# Heavy and light chain replacements in an antibody Fv against a VbhA domain protein

The target was an antitoxin VbhA domain-containing protein from Clostridium.

Target sequence: MKDKSLIKNSTREERQKRVNGAIAIQMTEGPAPPKEAMDLYQKYIDGAMEIDEILKILIEKYTVK

Starting heavy (VH) and light (VL) sequences: VH: QVQLVQSGAEVKKPGASVKVSCKAFGYTFTSDYIHWVRQAPGQGLEWVGWIQLNSEMIRYAQKFQGRVTMTRDTSISTAYMELSRLRSDDTAVYYCARADDSDDGWTMYYWGQGTMVTVSS VL: DIQMTQSPSSVSASVGDRVTIACQASQSVKDSLNWYQQRPGKAPQLLIYKASNLQSGVPSRFSGSGSGTDFTLTINSLQPEDFATYYCQQNYYYPFTFGGGTKLEIK

The two are predicted to dock like this:
């Protein structure tokens, strides 16, 4: 089964829709993502960075240590 | 004050490996990134990759994938870059540079003094 | 890879002159563009980040502008210590790429 979240298996429009959907769900349960996270999501939309790398960066930045 | 001090110059033969160290002094942020950038004699700058100090997350430029290994030892505040299967066009000054993640994580605010690696037969 | 084209490759100017250095990306890098100064025999030093933000300790005679694909570094009232090579660098797409450099000679 093909991972549709990967940049190579998706279009910019599909990645935009995924990010918009994820943000909408998050905002029903809590605050909007900070600007820094939104900037990283834009890299995914533009095909500059895979979503898995973005999530690892955000986890490292916001995990209590 | 943050300071990065690199290991000394190296002379290597083609086919060998080199390991350059980069020791940080001063305040250390555990979420910082160390970038490696090289500069061939009389030429411009080339990004090699980064390592995140706390998690050891790594990204290499595709050109170096398979020949470069970046590691760190937090107990001595030191990052390492190892380049294997050296060839003459790897002759360059190798810089480490520190980015913190309070900003965008990719801006290189502090630079080491550079390490000259010469590859010749 | 994103190509970063700097122009001119070298320039001679006098103390007090205004110098403009251009940098063009092969596709949009948004505002993810840094400028570095490298004096002879020294490591690069950050001047400008995110296209237009002056790094702490950098003299106000330096300024950066642009977004997307076209960027400019301007040095007003050139000083003798500004003799160096200047590099732009994008950090939006991997690999992070540098321009070819602009060598500034003070005459």
């Amino acid at each position: 089964m093909k991972d549709k979240s990967l940049i190579k298996n998706s279009t910019r429009e599909e990645r935009q829709k995924r990010v918009n959907g994820a943000i909408a769900i998050q905002m029903t349960e809590g605050p909007a993502p900070p600007k820094e996270a939104m900037d990283l999501y834009q890299k995914y939309i533009d095909g500059a960075m895979e979503i898995d790398e973005i999530l690892k960066i955000l986890i490292e930045k916001y995990t209590v240590k | 004050q943050v300071q990065l001090v690199q290991s000394g110059a190296e002379v290597k033969k083609p086919g060998a490996s080199v390991k350059v160290s980069c020791k940080a002094f001063g305040y250390t942020f555990t979420s910082d990134y160390i970038h490696w950038v090289r500069q061939a004699p009389g030429q411009g700058l080339e990004w090699v990759g980064w390592i995140q100090l706390n998690s050891e997350m790594i990204r290499y430029a595709q050109k170096f994938q398979g020949r470069v290994t970046m590691t760190r030892d937090t107990s001595i505040s030191t990052a390492y870059m190892e380049l294997s299967r050296l060839r003459s066009d790897d002759t360059a000054v190798y810089y480490c540079a520190r980015a913190d993640d309070s900003d965008d994580g990719w801006t290189m605010y502090y630079w080491g003094q550079g390490t000259m690696v010469t590859v010749s037969s | 890879d994103i190509q970063m084209t700097q122009s001119p490759s070298s320039v001679s100017a006098s103390v007090g002159d205004r110098v403009t250095i251009a940098c063009q990306a092969s596709q949009s890098v948004k505002d993810s563009l840094n400028w570095y100064q490298q004096r002879p025999g020294k490591a690069p030093q950050l001047l400008i980040y995110k296209a237009s933000n002056l790094q702490s300790g950098v003299p106000s005679r330096f300024s950066g502008s642009g977004s997307g694909t076209d960027f400019t570094l301007t040095i007003n009232s050139l000083q003798p210590e500004d003799f160096a090579t200047y590099y732009c660098q994008q950090n939006y797409y991997y690999p992070f790429t540098f321009g070819g450099g602009t060598k500034l000679e003070i005459k």

The site on the target comprised the helical residues Gln42, Lys43, Asp46, Glu53, Lys56, Ile57, Glu60, Lys61 and Tyr62, together with two loop stretches, Gly47 through Met49 and Thr63 through Lys65. Numbering ran sequentially along each chain and did not follow an antibody scheme.

All structures and effects were computed rather than measured, by comparing how a model rated each predicted interface. Each trial made one replacement in the parent sequence, the best design up to that point.

## Trial 1: light Tyr92 to Lys

Changing light Tyr92 to Lys was predicted to destabilize the complex severely. This CDR-L3 tyrosine had rested against target Lys43, Asp46 and Ala48 and formed a hydrogen bond to Asp46. With lysine, the model found no reliable binding arrangement. Although lysine can pair with aspartate, it probably could not replace the hydroxyl-bearing ring.

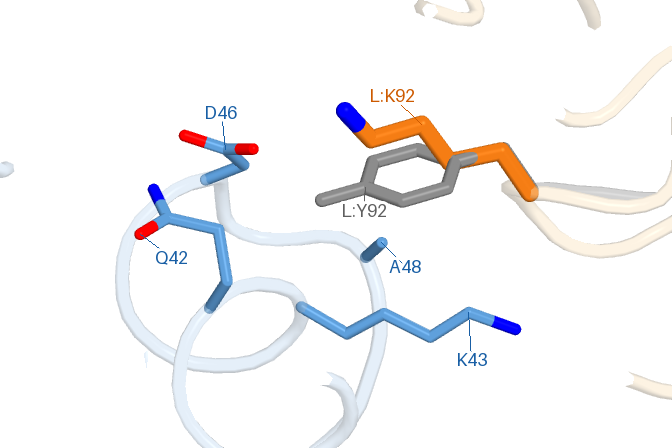
Light Tyr92 (gray) to Lys (orange), overlaid on the parent pose, with target Gln42, Lys43, Asp46 and Ala48 in blue. In every panel, a dashed line is a polar contact in that particular model; the text follows the consensus of the predictions, so the two can differ.

## Trial 2: light Tyr93 to Lys

Light Tyr93 to Lys gave a large predicted loss. The tyrosine, also in CDR-L3, had lain against target Ala48, whereas the variant could not be placed with confidence. A broad ring may cover the small side chain of this target loop better than a flexible, charged lysine does.

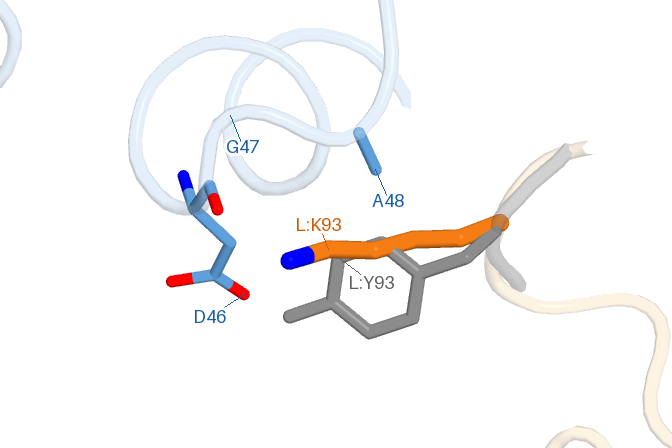
Light Tyr93 to Lys, overlaid on the parent pose beside target Asp46, Gly47 and Ala48.

## Trial 3: heavy Ser31 to Asn

Predicted binding was essentially unchanged by heavy Ser31 to Asn. The CDR-H1 serine had only grazed target Glu60, while the longer asparagine leaned against target Lys65. That contact, at the very end of the target chain, apparently offered little net benefit, and the parent sequence kept its serine.

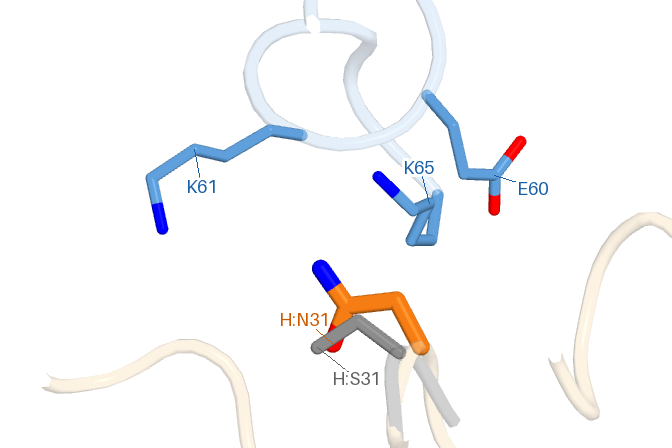
Heavy Ser31 to Asn, with target Glu60, Lys61 and Lys65.

## Trial 4: heavy Tyr33 to Asn

Heavy Tyr33 to Asn was predicted to weaken binding and was not retained. The CDR-H1 tyrosine had made a glancing contact with target Ile57, and asparagine made no persistent contact. Heavy Trp106 gained packing against target Lys43, which did not offset the loss. The ring may have helped shape the neighboring loops, since its direct contact was so slight.

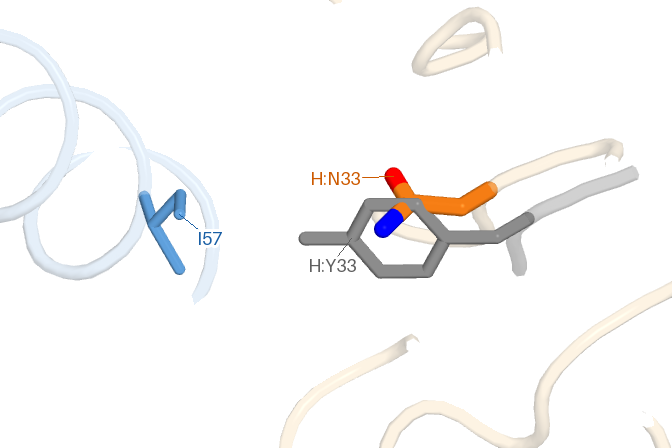
Heavy Tyr33 to Asn, with target Ile57.

## Trial 5: light Tyr92 to Phe

With light Tyr92 changed to Phe, the Fv was far less likely to bind, by the model. Phenylalanine preserved the ring that had met target Lys43, Asp46 and Ala48 but lacked the hydroxyl, and no dependable pose emerged. Together with the lysine result, this suggested that the position needed both ring packing and the hydrogen bond to target Asp46.

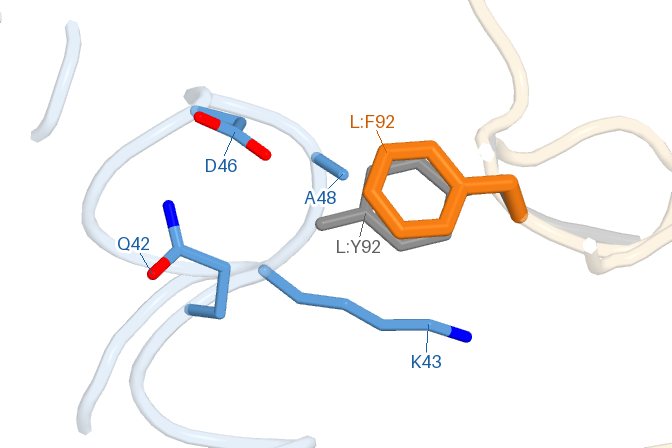
Light Tyr92 to Phe, overlaid on the parent pose beside target Gln42, Lys43, Asp46 and Ala48.

## Trial 6: light Asn91 to Asp

The replacement of light Asn91 by Asp was predicted to diminish binding. In the parent sequence, this CDR-L3 residue formed a backbone hydrogen bond to target Lys43. The variant adopted a different pose, in which aspartate made a backbone hydrogen bond and a salt bridge to target Lys8. The added charge thus found a partner, but within a less favorable complex, and asparagine stayed.

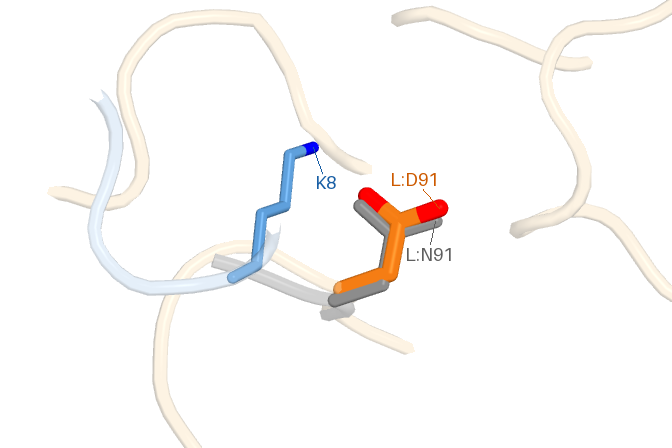
Light Asn91 to Asp near target Lys8, with the parent overlaid on the variant pose.

## Trial 7: heavy Met57 to Asp

A predicted loss followed from heavy Met57 to Asp. The CDR-H2 methionine had nestled against target Lys56 and Ile57, whereas aspartate held no consistent contact and the Fv docked differently. A short carboxylate was probably a poor match for isoleucine and the hydrocarbon stem of lysine, despite the positive charge nearby.

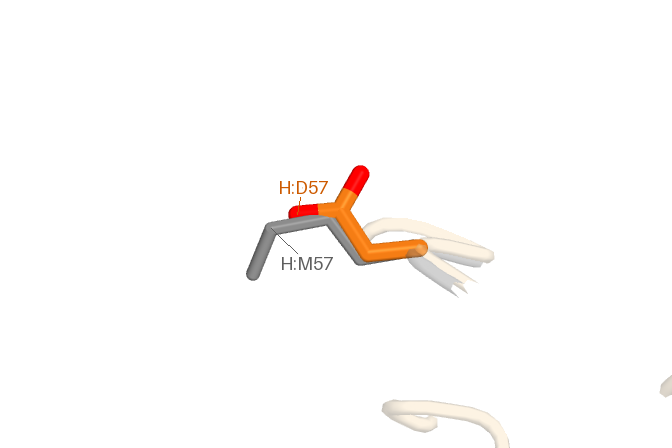
Heavy Met57 to Asp, with the parent overlaid on the variant pose and no target residue near enough to draw.

## Trial 8: light Tyr93 to Val

Light Tyr93 to Val was predicted to weaken binding greatly. The model no longer settled on a trustworthy arrangement once the ring covering target Ala48 was removed. Valine is nonpolar but short and branched, so hydrophobic character alone appeared insufficient without the reach or flat face of tyrosine.

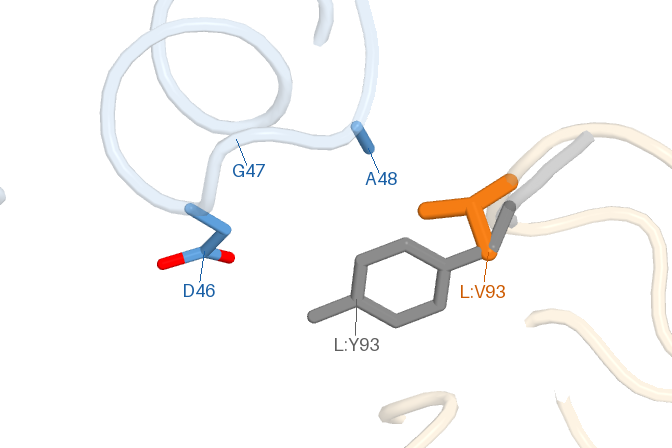
Light Tyr93 to Val, overlaid on the parent pose beside target Asp46, Gly47 and Ala48.

## Trial 9: light Asn91 to Tyr

Changing light Asn91 to Tyr was predicted to destabilize the complex sharply. Asparagine had supplied a backbone hydrogen bond to target Lys43, while the tyrosine variant had no well-defined placement. As both a charged and a bulky replacement had fared poorly, a small neutral side chain may have been needed to maintain the shape of CDR-L3.

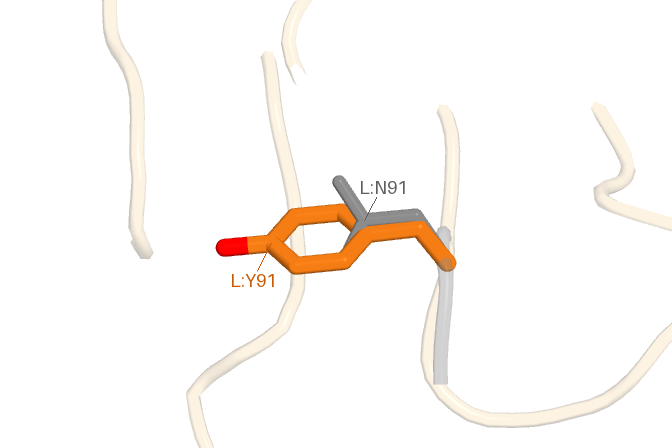
Light Asn91 to Tyr, overlaid on the parent pose, with no target residue near enough to draw.

## Trial 10: light Tyr93 to Met

By the model, light Tyr93 to Met left the Fv much less likely to bind. The pose was too uncertain to show whether methionine took over the contact with target Ala48. Its greater length did not remedy the loss seen with valine, which pointed toward a need for the rigid ring, its hydroxyl, or both.

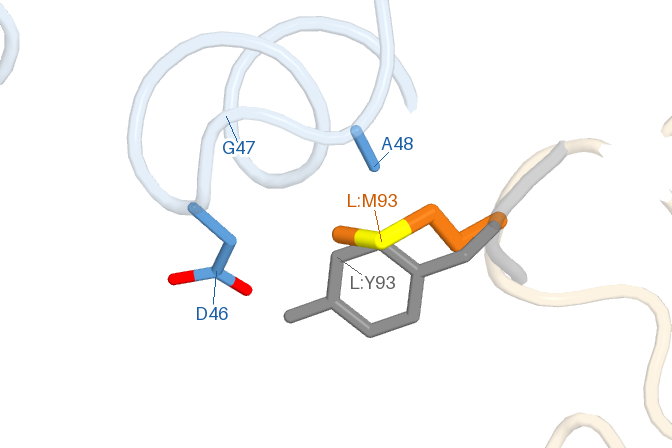
Light Tyr93 to Met, overlaid on the parent pose beside target Asp46, Gly47 and Ala48.

## Trial 11: heavy Arg59 to Tyr

Heavy Arg59 to Tyr was predicted to diminish binding, so the starting design remained the parent sequence. The CDR-H2 arginine had formed a salt bridge with target Glu53. Tyrosine instead lay against target Ile23 and Met27 in an altered pose. The charge pair had probably helped orient the Fv, and nonpolar contacts elsewhere did not compensate.

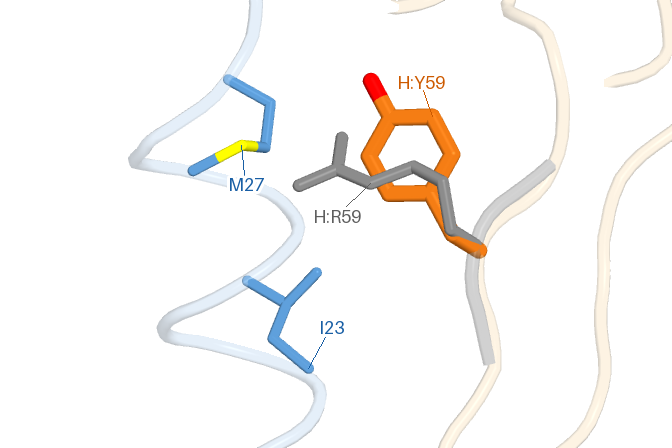
Heavy Arg59 to Tyr near target Ile23 and Met27, with the parent overlaid on the variant pose.

## Trial 12: heavy Gln52 to Asn

Heavy Gln52 to Asn was predicted to strengthen binding and entered the parent sequence. Both amides rested against target Glu60 from CDR-H2, but in the variant heavy Ser31 also formed a hydrogen bond to that glutamate. Shortening the side chain by one methylene may have let Glu60 approach CDR-H1, so that the benefit arose through a neighbor.

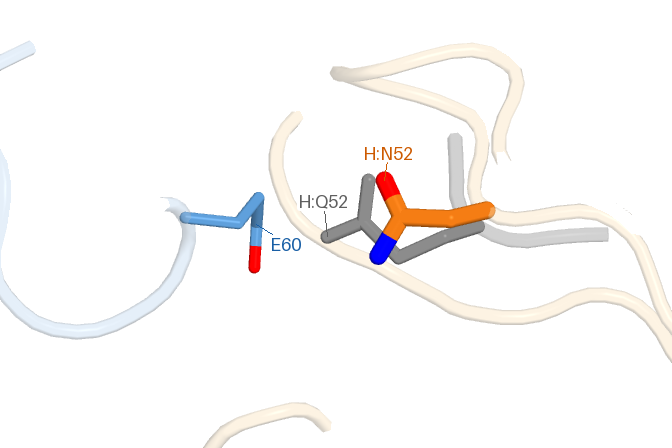
Heavy Gln52 to Asn, with target Glu60.

## Trial 13: light Tyr94 to Leu

Against the updated parent sequence, light Tyr94 to Leu produced a large predicted loss. This CDR-L3 tyrosine had contacted target Met49 and Glu53 and formed a hydrogen bond to Glu53. The leucine variant could not be docked reliably. Leucine could in principle suit methionine, but it lacked both the flat ring and a donor for the glutamate.

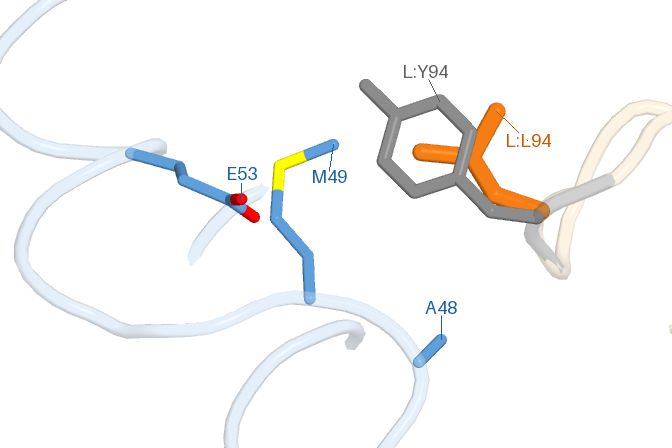
Light Tyr94 to Leu, with target Ala48, Met49 and Glu53.

## Trial 14: light Tyr93 to Gln

Light Tyr93 to Gln was predicted to diminish binding drastically. The parent's contact with target Ala48 gave way to an uncertain pose. A polar amide thus joined the charged and aliphatic replacements in failing here, consistent with a role for the aromatic ring, although the modest contact with Ala48 did not fully explain such large effects.

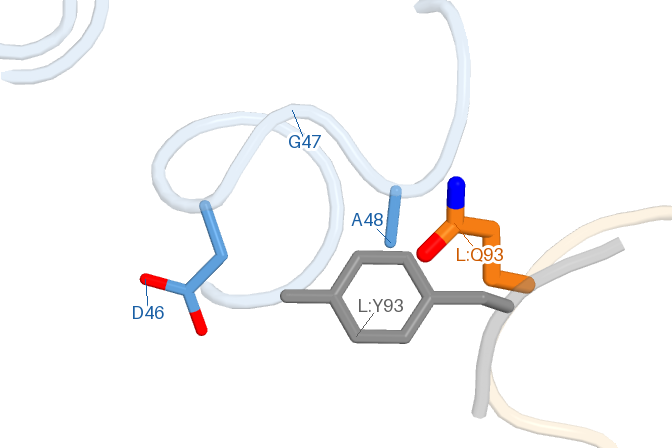
Light Tyr93 to Gln, with target Asp46, Gly47 and Ala48.

## Trial 15: light Tyr94 to Arg

Changing light Tyr94 to Arg was predicted to weaken binding severely, and tyrosine was kept. Arginine formed a salt bridge with target Glu53 but did not reproduce the packing against Met49 and Glu53. Elsewhere, heavy Met57 gained contact with target Glu53, and heavy Ser31 lost its hydrogen bond to target Glu60. Read alongside leucine, this suggested that neither nonpolar bulk nor a polar partnership sufficed alone.

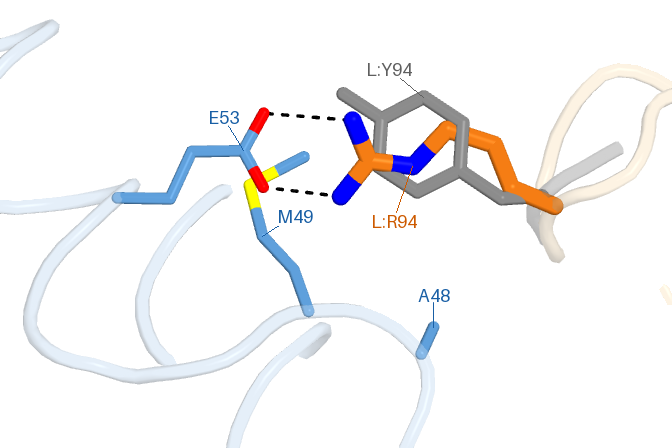
Light Tyr94 to Arg, with target Ala48, Met49 and Glu53.

## Trial 16: heavy Thr30 to His

Heavy Thr30 to His was predicted to stabilize the complex and was carried forward. The CDR-H1 threonine had made no lasting contact with the target. Histidine formed hydrogen bonds to the backbone of target Lys61 and Thr63 and sat against Lys61 and Lys65, while heavy Asn52 gained a hydrogen bond to target Glu60. The larger, polar ring probably reached backbone groups left exposed where the helix gave way to a loop.

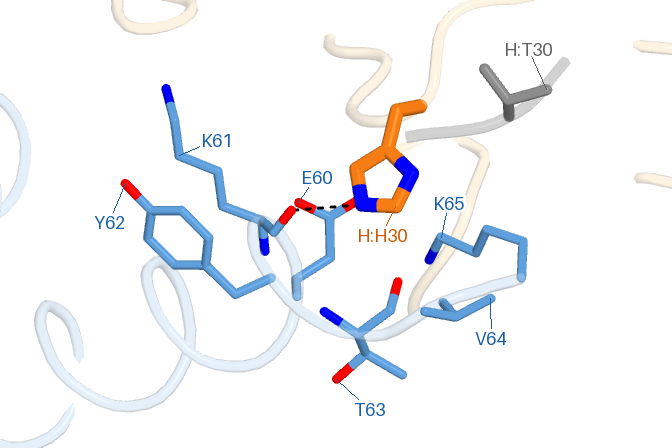
Heavy Thr30 to His near target Glu60 through Lys65, with the parent overlaid on the variant pose.

## Trial 17: heavy Trp106 to Asp

Heavy Trp106 to Asp brought a large predicted loss and was rejected. The CDR-H3 tryptophan had covered target Met49 and Ile57, and without it the model could not position the Fv with any certainty. A small charged residue probably left this hydrophobic patch uncovered and would itself have been costly to bury.

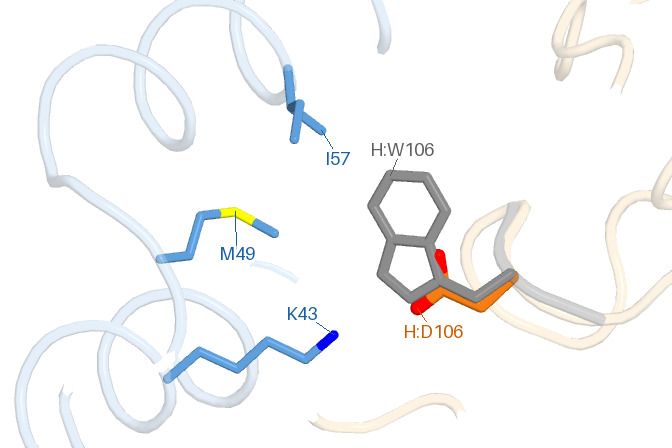
Heavy Trp106 to Asp, overlaid on the parent pose beside target Lys43, Met49 and Ile57.

## Final design

The best design combined heavy Gln52 to Asn with heavy Thr30 to His and left the light chain unchanged. By the model, it was far more likely to bind than the starting design, although confidence in its predicted interface was only moderate.

Final sequences: VH: QVQLVQSGAEVKKPGASVKVSCKAFGYTFHSDYIHWVRQAPGQGLEWVGWINLNSEMIRYAQKFQGRVTMTRDTSISTAYMELSRLRSDDTAVYYCARADDSDDGWTMYYWGQGTMVTVSS VL: DIQMTQSPSSVSASVGDRVTIACQASQSVKDSLNWYQQRPGKAPQLLIYKASNLQSGVPSRFSGSGSGTDFTLTINSLQPEDFATYYCQQNYYYPFTFGGGTKLEIK

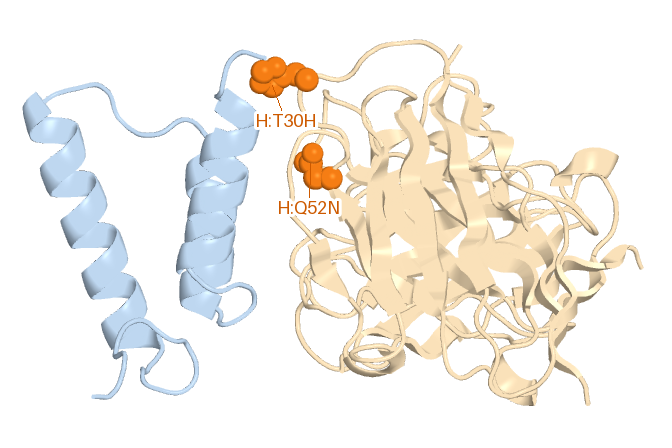
The final complex, with the target in pale blue, the Fv in pale orange, and heavy His30 and Asn52 as orange spheres.

## What the predictions favored at this site

On the light chain, the predictions favored tyrosine at positions 92, 93 and 94, with the rings spread over target Lys43, Ala48 and Met49 and hydrogen bonds reaching Asp46 and Glu53. Small, neutral light Asn91 was preferred beside them. Light Lys30 formed a salt bridge with target Asp46, but its contribution was not tested.

On the heavy chain, they favored large nonpolar side chains over the hydrophobic patch, with Trp106 on target Met49 and Ile57, Met57 on target Lys56 and Ile57, and the ring of heavy Tyr33 nearby. Heavy Arg59 supplied a positive partner for target Glu53. Toward the end of the helix, compact polar groups were preferred: heavy Asn52 and Ser31 formed hydrogen bonds to target Glu60, and the ring of heavy His30 engaged the adjacent target backbone.

The predictions argued against placing acidic residues on the hydrophobic patch, removing the Glu53 salt bridge, or replacing the CDR-L3 tyrosines, even with phenylalanine at light position 92. They also disfavored gaining a new salt bridge at the cost of ring packing or the established pose.